Tuning a helical minibinder against a DjlA domain-containing protein

The starting design is a 64-residue minibinder that lays two helices against a largely helical patch of its target, the co-chaperone DjlA N-terminal domain-containing protein from Sandaracinus amylolyticus.

Target sequence: MLDDRLTADERRALLFLMTSVALADGKLSDSEVRFVQRLALPVGIEVGELLAMVDEAHEGELCARLARPVAARIAVLELLRLAHVDDVYTHVEEAAIHELATRLGVDLARVEKLESWVRREWQLLSEGRRLVDEG

Starting design: MKISKEELIKELSLIAGAIQRFLNYLEEAKENGISLEEVEEKYKRFSRALNAMIALLIRQIKAN

Backbone model:
């Protein structure tokens, strides 16, 4: 939904940034793969292709491609959603995302609002999954 | 997530390409005097990416 407001170049940059962050924190889980793939499909990219090229993707260049204020805010939101997708969010991940948000020009107050919204979204999704699984 | 022979060849080619690009990087790093610390960082990222590619491919093959 909000990712539809990104240009193809901005979405590609975000996908590489997401892949790089996920690998820094460990292996890509099935949940992380599904999350990244959903954003990658509209631009014809597979997770395997992101992995194959991730070490050529320089963080400074990726952040520069996301310099448009709305794109930067969407990028922070999607990074926060990725960090919560497998229900493990650490102090290390929080610090990394805050550093990236600074590089993207997204102030801390807005990051806090986005993070709060992501926690609420996760709660609702968890409830929905339980309702589907019960029965 | 079933995989065809064509898709398998494609994924193996991506893996081979990633390995070759890393080997080329090592040659350039040696020639350009890139610090051991920077090379080690690159190696760690490459290794994680490669392992993830192999794990993903194995899961796709097992799903067939």
């Amino acid at each position: 939904m909000l990712d539809d407001r990104l240009t193809a170049d901005e979405r590609r940059a975000l996908l590489f940034l997401m892949t790089s962050v996920a690998l820094a924190d460990g292996k890509l889980s099935d949940s992380e793969v599904r999350f990244v793939q959903r954003l990658a499909l509209p631009v014809g990219i597979e997770v395997g292709e992101l992995l194959a090229m991730v070490d050529e993707a320089h963080e400074g260049e990726l952040c520069a491609r996301l310099a448009r204020p709305v794109a930067a805010r969407i990028a922070v939101l999607e990074l926060l959603r990725l960090a919560h997708v497998d229900d493990v969010y650490t102090h290390v991940e929080e610090a990394a995302i805050h550093e990236l948000a600074t590089r993207l020009g997204v102030d801390l107050a807005r990051v806090e609002k986005l993070e709060s919204w992501v926690r609420r979204e996760w709660q609702l999704l968890s409830e929905g999954r339980r309702l589907v699984d019960e029965g | 997530m079933k995989i065809s022979k064509e898709e398998l060849i494609k994924e193996l080619s991506l893996i081979a390409g990633a390995i070759q690009r890393f080997l080329n990087y090592l040659e350039e790093a040696k020639e350009n005097g890139i610090s051991l610390e920077e090379v080690e960082e690159k190696y760690k990222r490459f290794s994680r990416a490669l392992n993830a590619m192999i794990a993903l491919l194995i899961r796709q093959i097992k799903a067939n």

All structures here are computed, and every effect on binding is an estimate that no experiment has checked.

On the binder's first helix, K10 forms salt bridges with target E46 and E49, L14 rests against target E49 and A52, and R21 pairs with target E56. On the second helix, K42 hydrogen-bonds to the backbone of target D55, binder A52 and M53 cover target L51, and R59 pairs with target D30. Each new design is made from the running best and compared with it, beginning with this one.

With E11->D + A49->S, the design is expected to be a weaker binder. Binder E11 on the first helix starts near the like charge of target E46, while A49 on the second grazes target L23, L51 and V54. Aspartate keeps the negative charge and serine adds a hydroxyl, but the variant has no reliable placement that would show which matters.

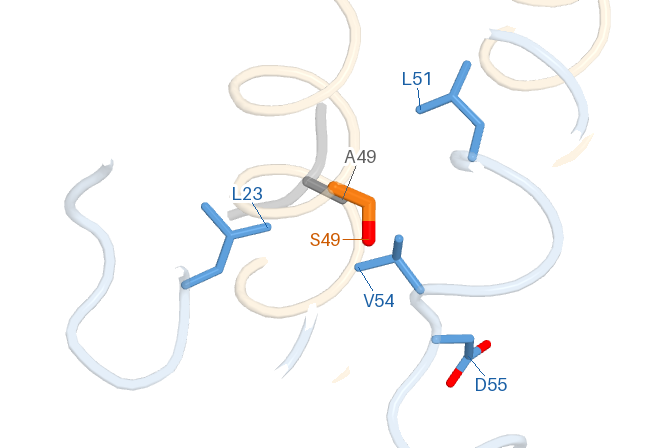
A49->S beside target L23, L51, V54 and D55, with the old side chain gray, the new one orange and target residues blue. Only one of the repeated predictions is pictured each time, with dashes for its possible hydrogen bonds; the description keeps to bonds found in a majority of the models.

S4->T is predicted to be harmless, with no gain either. This binder loop position makes no lasting contact with the target as serine or threonine, and the starting design remains the running best.

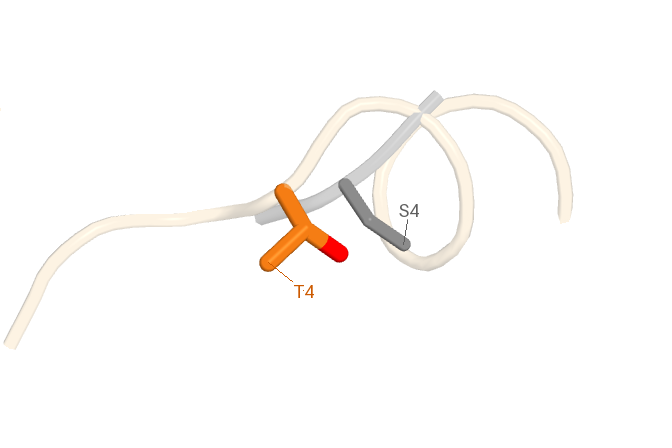
S4->T, with no target residue near enough to draw.

A49->S alone leaves the modelled interface about as good as before and is not kept. Serine brushes target L23, L51 and V54 just as alanine does. This suggests that the earlier loss comes from E11->D or from the combination.

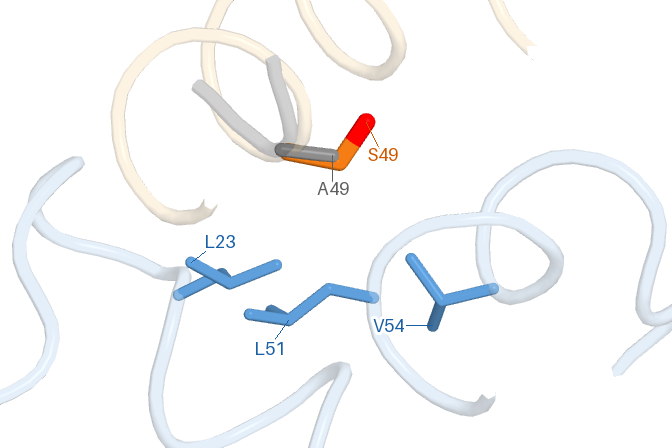
A49->S with target L23, L51 and V54.

For L14->Y, the predicted effect is negative. Leucine fits against target E49 and A52, whereas the tyrosine variant finds no convincing binding position. A long, rigid ring may be too bulky so close to the target helix.

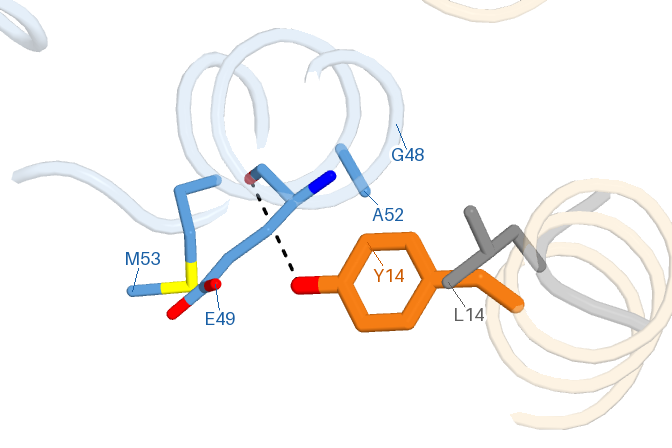
L14->Y with target G48, E49, A52 and M53.

K42->P + R59->H is predicted to be harmful. The original residues hold target D55 and D30 from well-separated points on the second helix, and the variant's placement is uncertain. Proline tends to break helices and histidine is mostly uncharged, so either could be responsible.

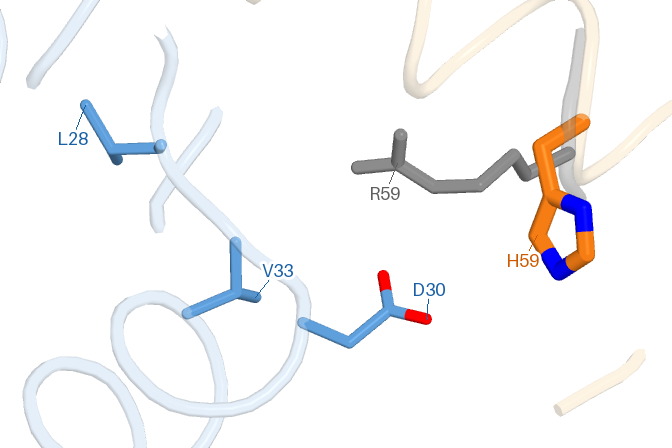
R59->H overlaid on the earlier design's pose, near target L28, D30 and V33.

Under F46->V + R59->A, the modelled interface deteriorates. Binder F46 only skims target D55, while R59 makes a salt bridge to target D30 that alanine cannot form. That loss is a plausible cause, but no dependable complex emerges and valine may contribute.

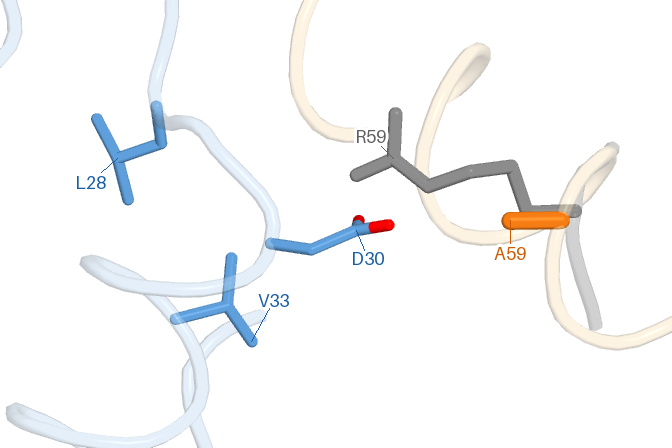
R59->A overlaid on the earlier design's pose, near target L28, D30 and V33.

K42->Y + R48->S is expected to give a weaker binder. Before the change, K42 bonds to the backbone of target D55, and R48, also on the second helix, lightly touches target L23 and G26. The new contacts are unresolved, though removing two positive charges may suit this acidic surface poorly.

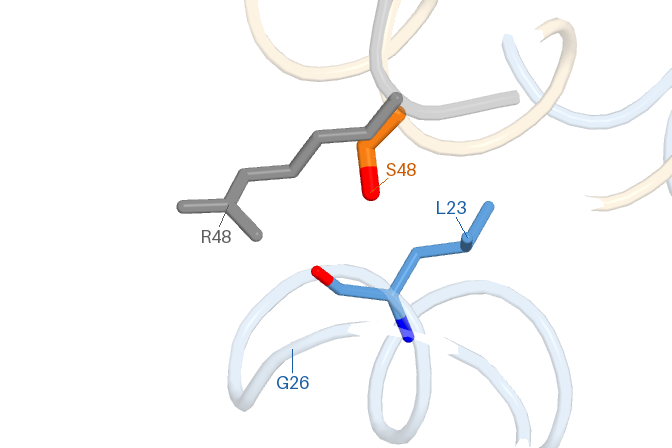
R48->S overlaid on the earlier design's pose, near target L23 and G26.

The predicted effect of E11->D + R21->Q is negative. Binder R21 bonds to the backbone of target A52 and pairs with target E56. Glutamine cannot make that salt bridge, and aspartate retains the charge that sits near target E46. The variant does not dock convincingly, and the two effects cannot be separated.

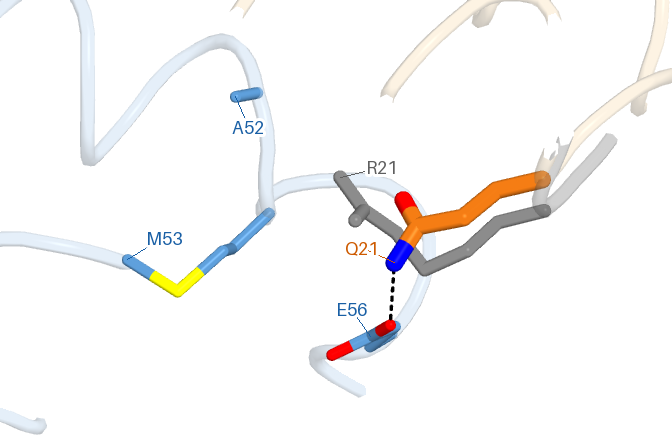
R21->Q with target A52, M53 and E56.

M53->V in the binder is predicted to be harmful. Methionine lies against target L51 and A52, and with valine the binder has no well-defined position. Shorter and branched near the backbone, valine probably cannot reach this nonpolar patch as well.

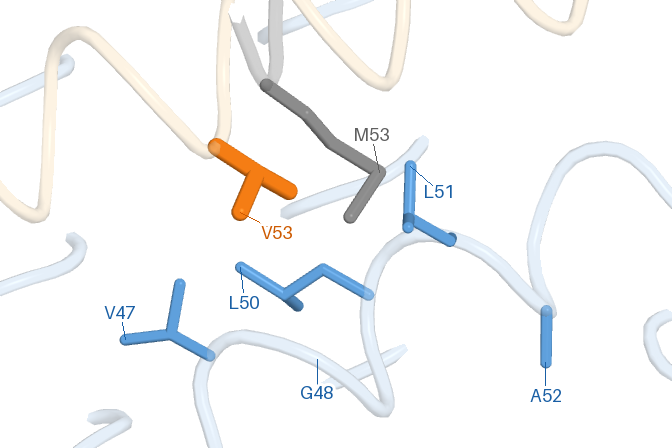
Binder M53->V with target V47, G48, L50, L51 and A52.

With A18->K, the modelled interface improves greatly. Alanine on the first helix hardly reaches target A52. Lysine lies against that residue, hydrogen-bonds to its backbone and forms a salt bridge with target D55. Its long chain and charged tip appear to span a gap and meet partners that alanine cannot use. This design becomes the running best.

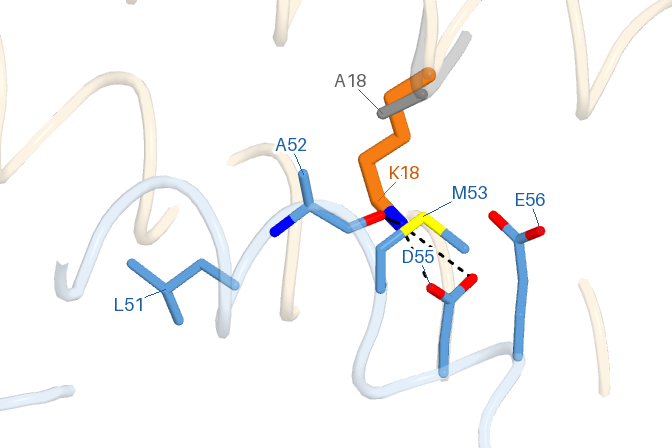
A18->K with target L51, A52, M53, D55 and E56.

L14->F + R48->Y is expected to make a much weaker binder. L14 sits against target E49 and A52, and R48 now grazes target L23 and A24. The variant cannot be placed with confidence. The result echoes the earlier trouble with a ring at binder position 14, although either mutation could contribute.

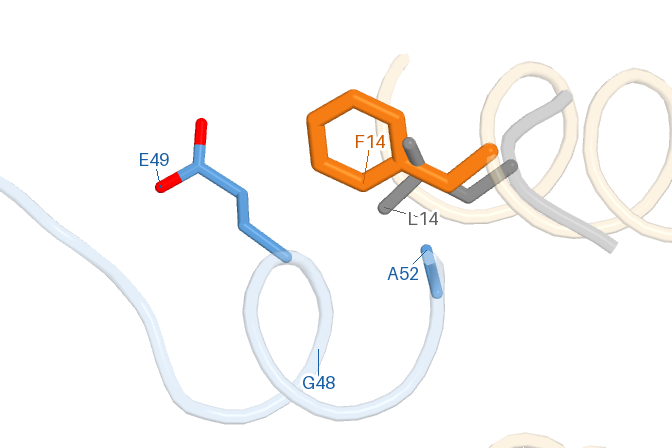
L14->F with target G48, E49 and A52.

K42->R + A49->S is predicted to be helpful. In the running best, K42 only brushes target D55 and E56. Arginine lies against both, with a backbone hydrogen bond and a salt bridge to target D55, while binder position 49 stays in light contact. Binder K18 gains a bond to the backbone of target L51, and F46 settles against target D55. In exchange, binder R21 and L56 stop packing against target E56 and V33, respectively, and R59 loses a bond to the backbone of target L28.

Arginine is the likelier source of the gain, since A49->S alone is neutral in the starting design. Both mutations are carried forward.

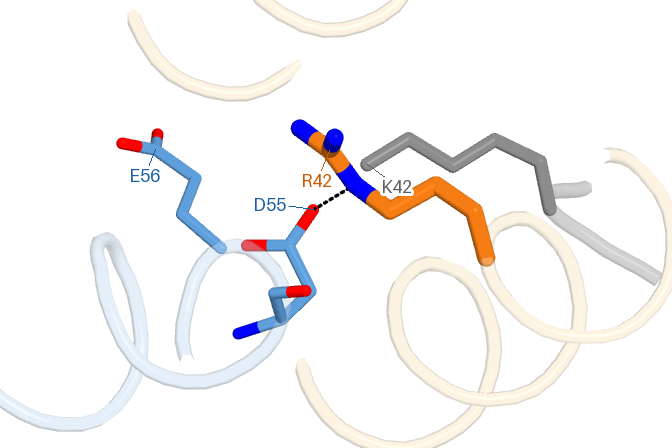
K42->R with target D55 and E56.

For K18->H, the predicted effect is strongly negative. Histidine keeps the contacts with target A52 but loses the salt bridge to target D55 and the bond to the backbone of target L51. Binder R42 also loses its hydrogen bond and salt bridge to target D55. New contacts, including a bond from binder S49 to that aspartate, do not compensate, suggesting that position 18 needs lysine's reach and charge.

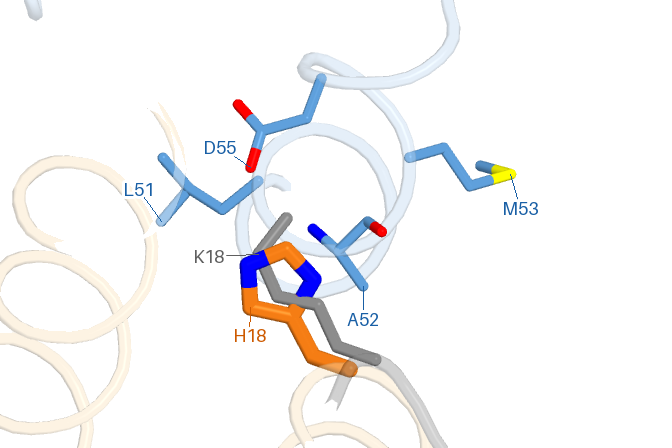
K18->H with target L51, A52, M53 and D55.

With E11->P + R48->W, the modelled interface deteriorates sharply. Binder E11 lies near target E46, and R48 now rests on target A24. Proline may distort the first helix and tryptophan may crowd the target, but there is no trustworthy complex to test either idea.

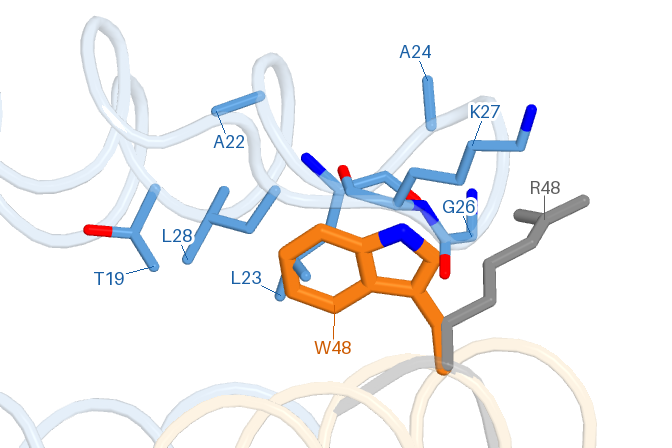
R48->W overlaid on the earlier design's pose, near target residues including L23, A24, G26 and K27.

E11->F + R45->E is expected to yield a far weaker binder. R45 on the second helix leans on target D55 and bonds to its backbone, so glutamate there would plausibly be repelled. The variant's arrangement is unresolved, and a ring near target E46 may also play a part.

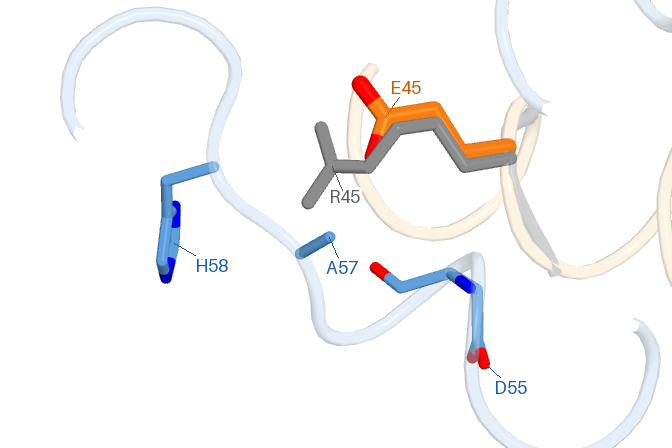
R45->E overlaid on the earlier design's pose, near target D55, A57 and H58.

L8->I + K18->A is predicted to be very harmful. Binder position 8, on the first helix, has no persistent target contact either way. Alanine at position 18 gives up the salt bridge to target D55 and the backbone bonds to target L51 and A52. This reverses a mutation already seen to help alone, which probably explains the loss.

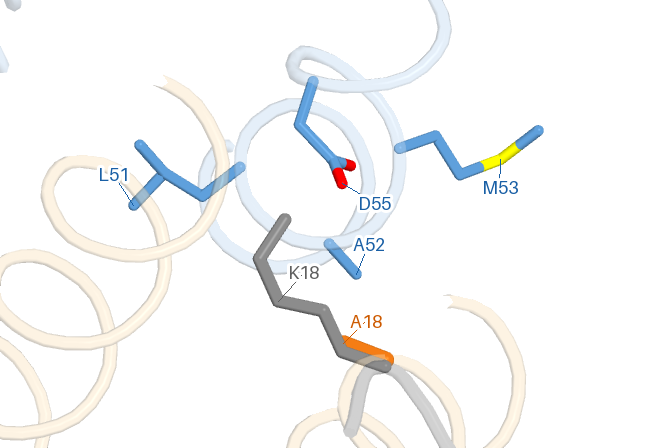
K18->A with target L51, A52, M53 and D55.

With E11->Q + A55->D, the design is expected to be a stronger binder. Glutamine removes a negative charge beside target E46 and lightly touches target E46 and G48. The binder's new D55, on the second helix, just reaches target K27, where alanine has no steady contact. Binder R59 regains its bond to the backbone of target L28, although binder E7 now approaches the like charge of target E46. Better charge matching at either mutated site could explain the gain, and both mutations enter the running best.

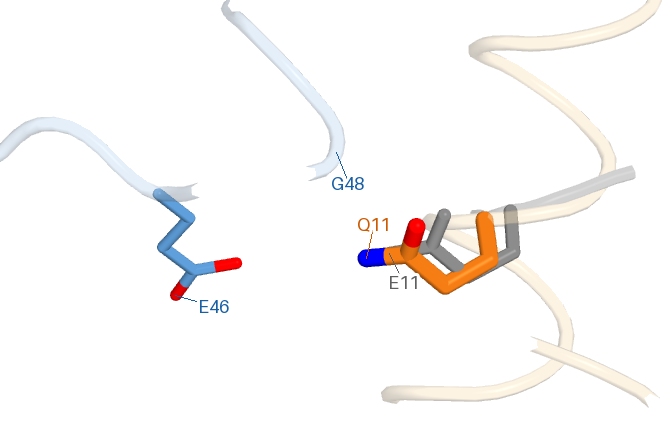
E11->Q with target E46 and G48.

The predicted effect of R21->Y is negative. Tyrosine lies against target E56 but gives up arginine's salt bridge to it and the bond to the backbone of target A52. Binder R42 also loses its salt bridge to target D55. Ring packing seems a poor substitute for these polar contacts, and R21 stays.

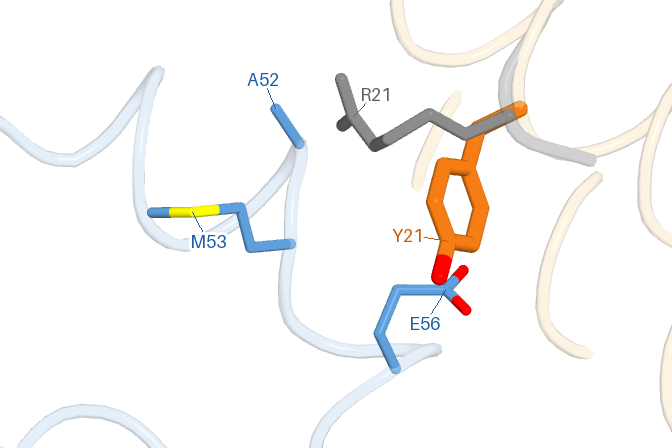
R21->Y with target A52, M53 and E56.

The best design overall carries E11->Q + A18->K + K42->R + A49->S + A55->D. Its interface is modelled with confidence, and it is expected to be a much stronger binder than the start.

Final design: MKISKEELIKQLSLIAGKIQRFLNYLEEAKENGISLEEVEERYKRFSRSLNAMIDLLIRQIKAN

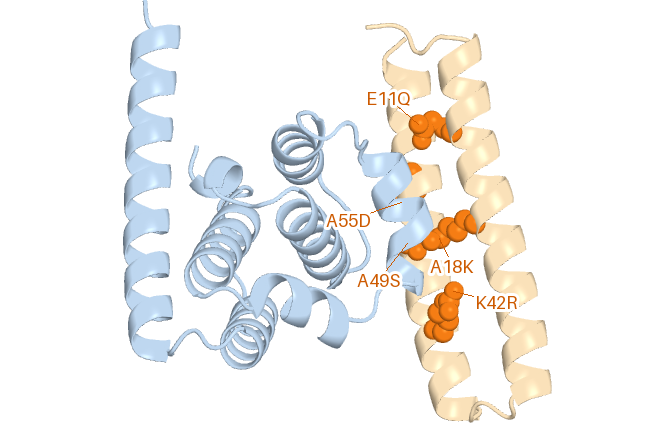
The final complex, with the target pale blue, the binder pale orange and side chains that differ from the start as orange spheres.

The predictions favor long, positively charged side chains around target D55 and E56, able to reach both the acidic groups and the nearby backbone. Lysine at binder position 18 has the clearest support, followed by arginine at 21 and 42, with R45 and F46 also meeting target D55. Further out, binder K10 pairs with target E46 and E49, and R59 with target D30, though neither is tested alone. Between these charged sites, binder L14, A52 and M53 supply nonpolar packing on the target helix around L51 and A52, and binder L56 covers target V33.

The predictions disfavor tyrosine at binder positions 14 and 21, valine at 53, and a shorter, uncharged residue at 18. Evidence from paired mutations is less certain, but it favors neutral glutamine at binder position 11 together with aspartate at 55, and it argues against prolines within the helices, large rings at 48, removing the arginine at 59, or placing an acid opposite target D55.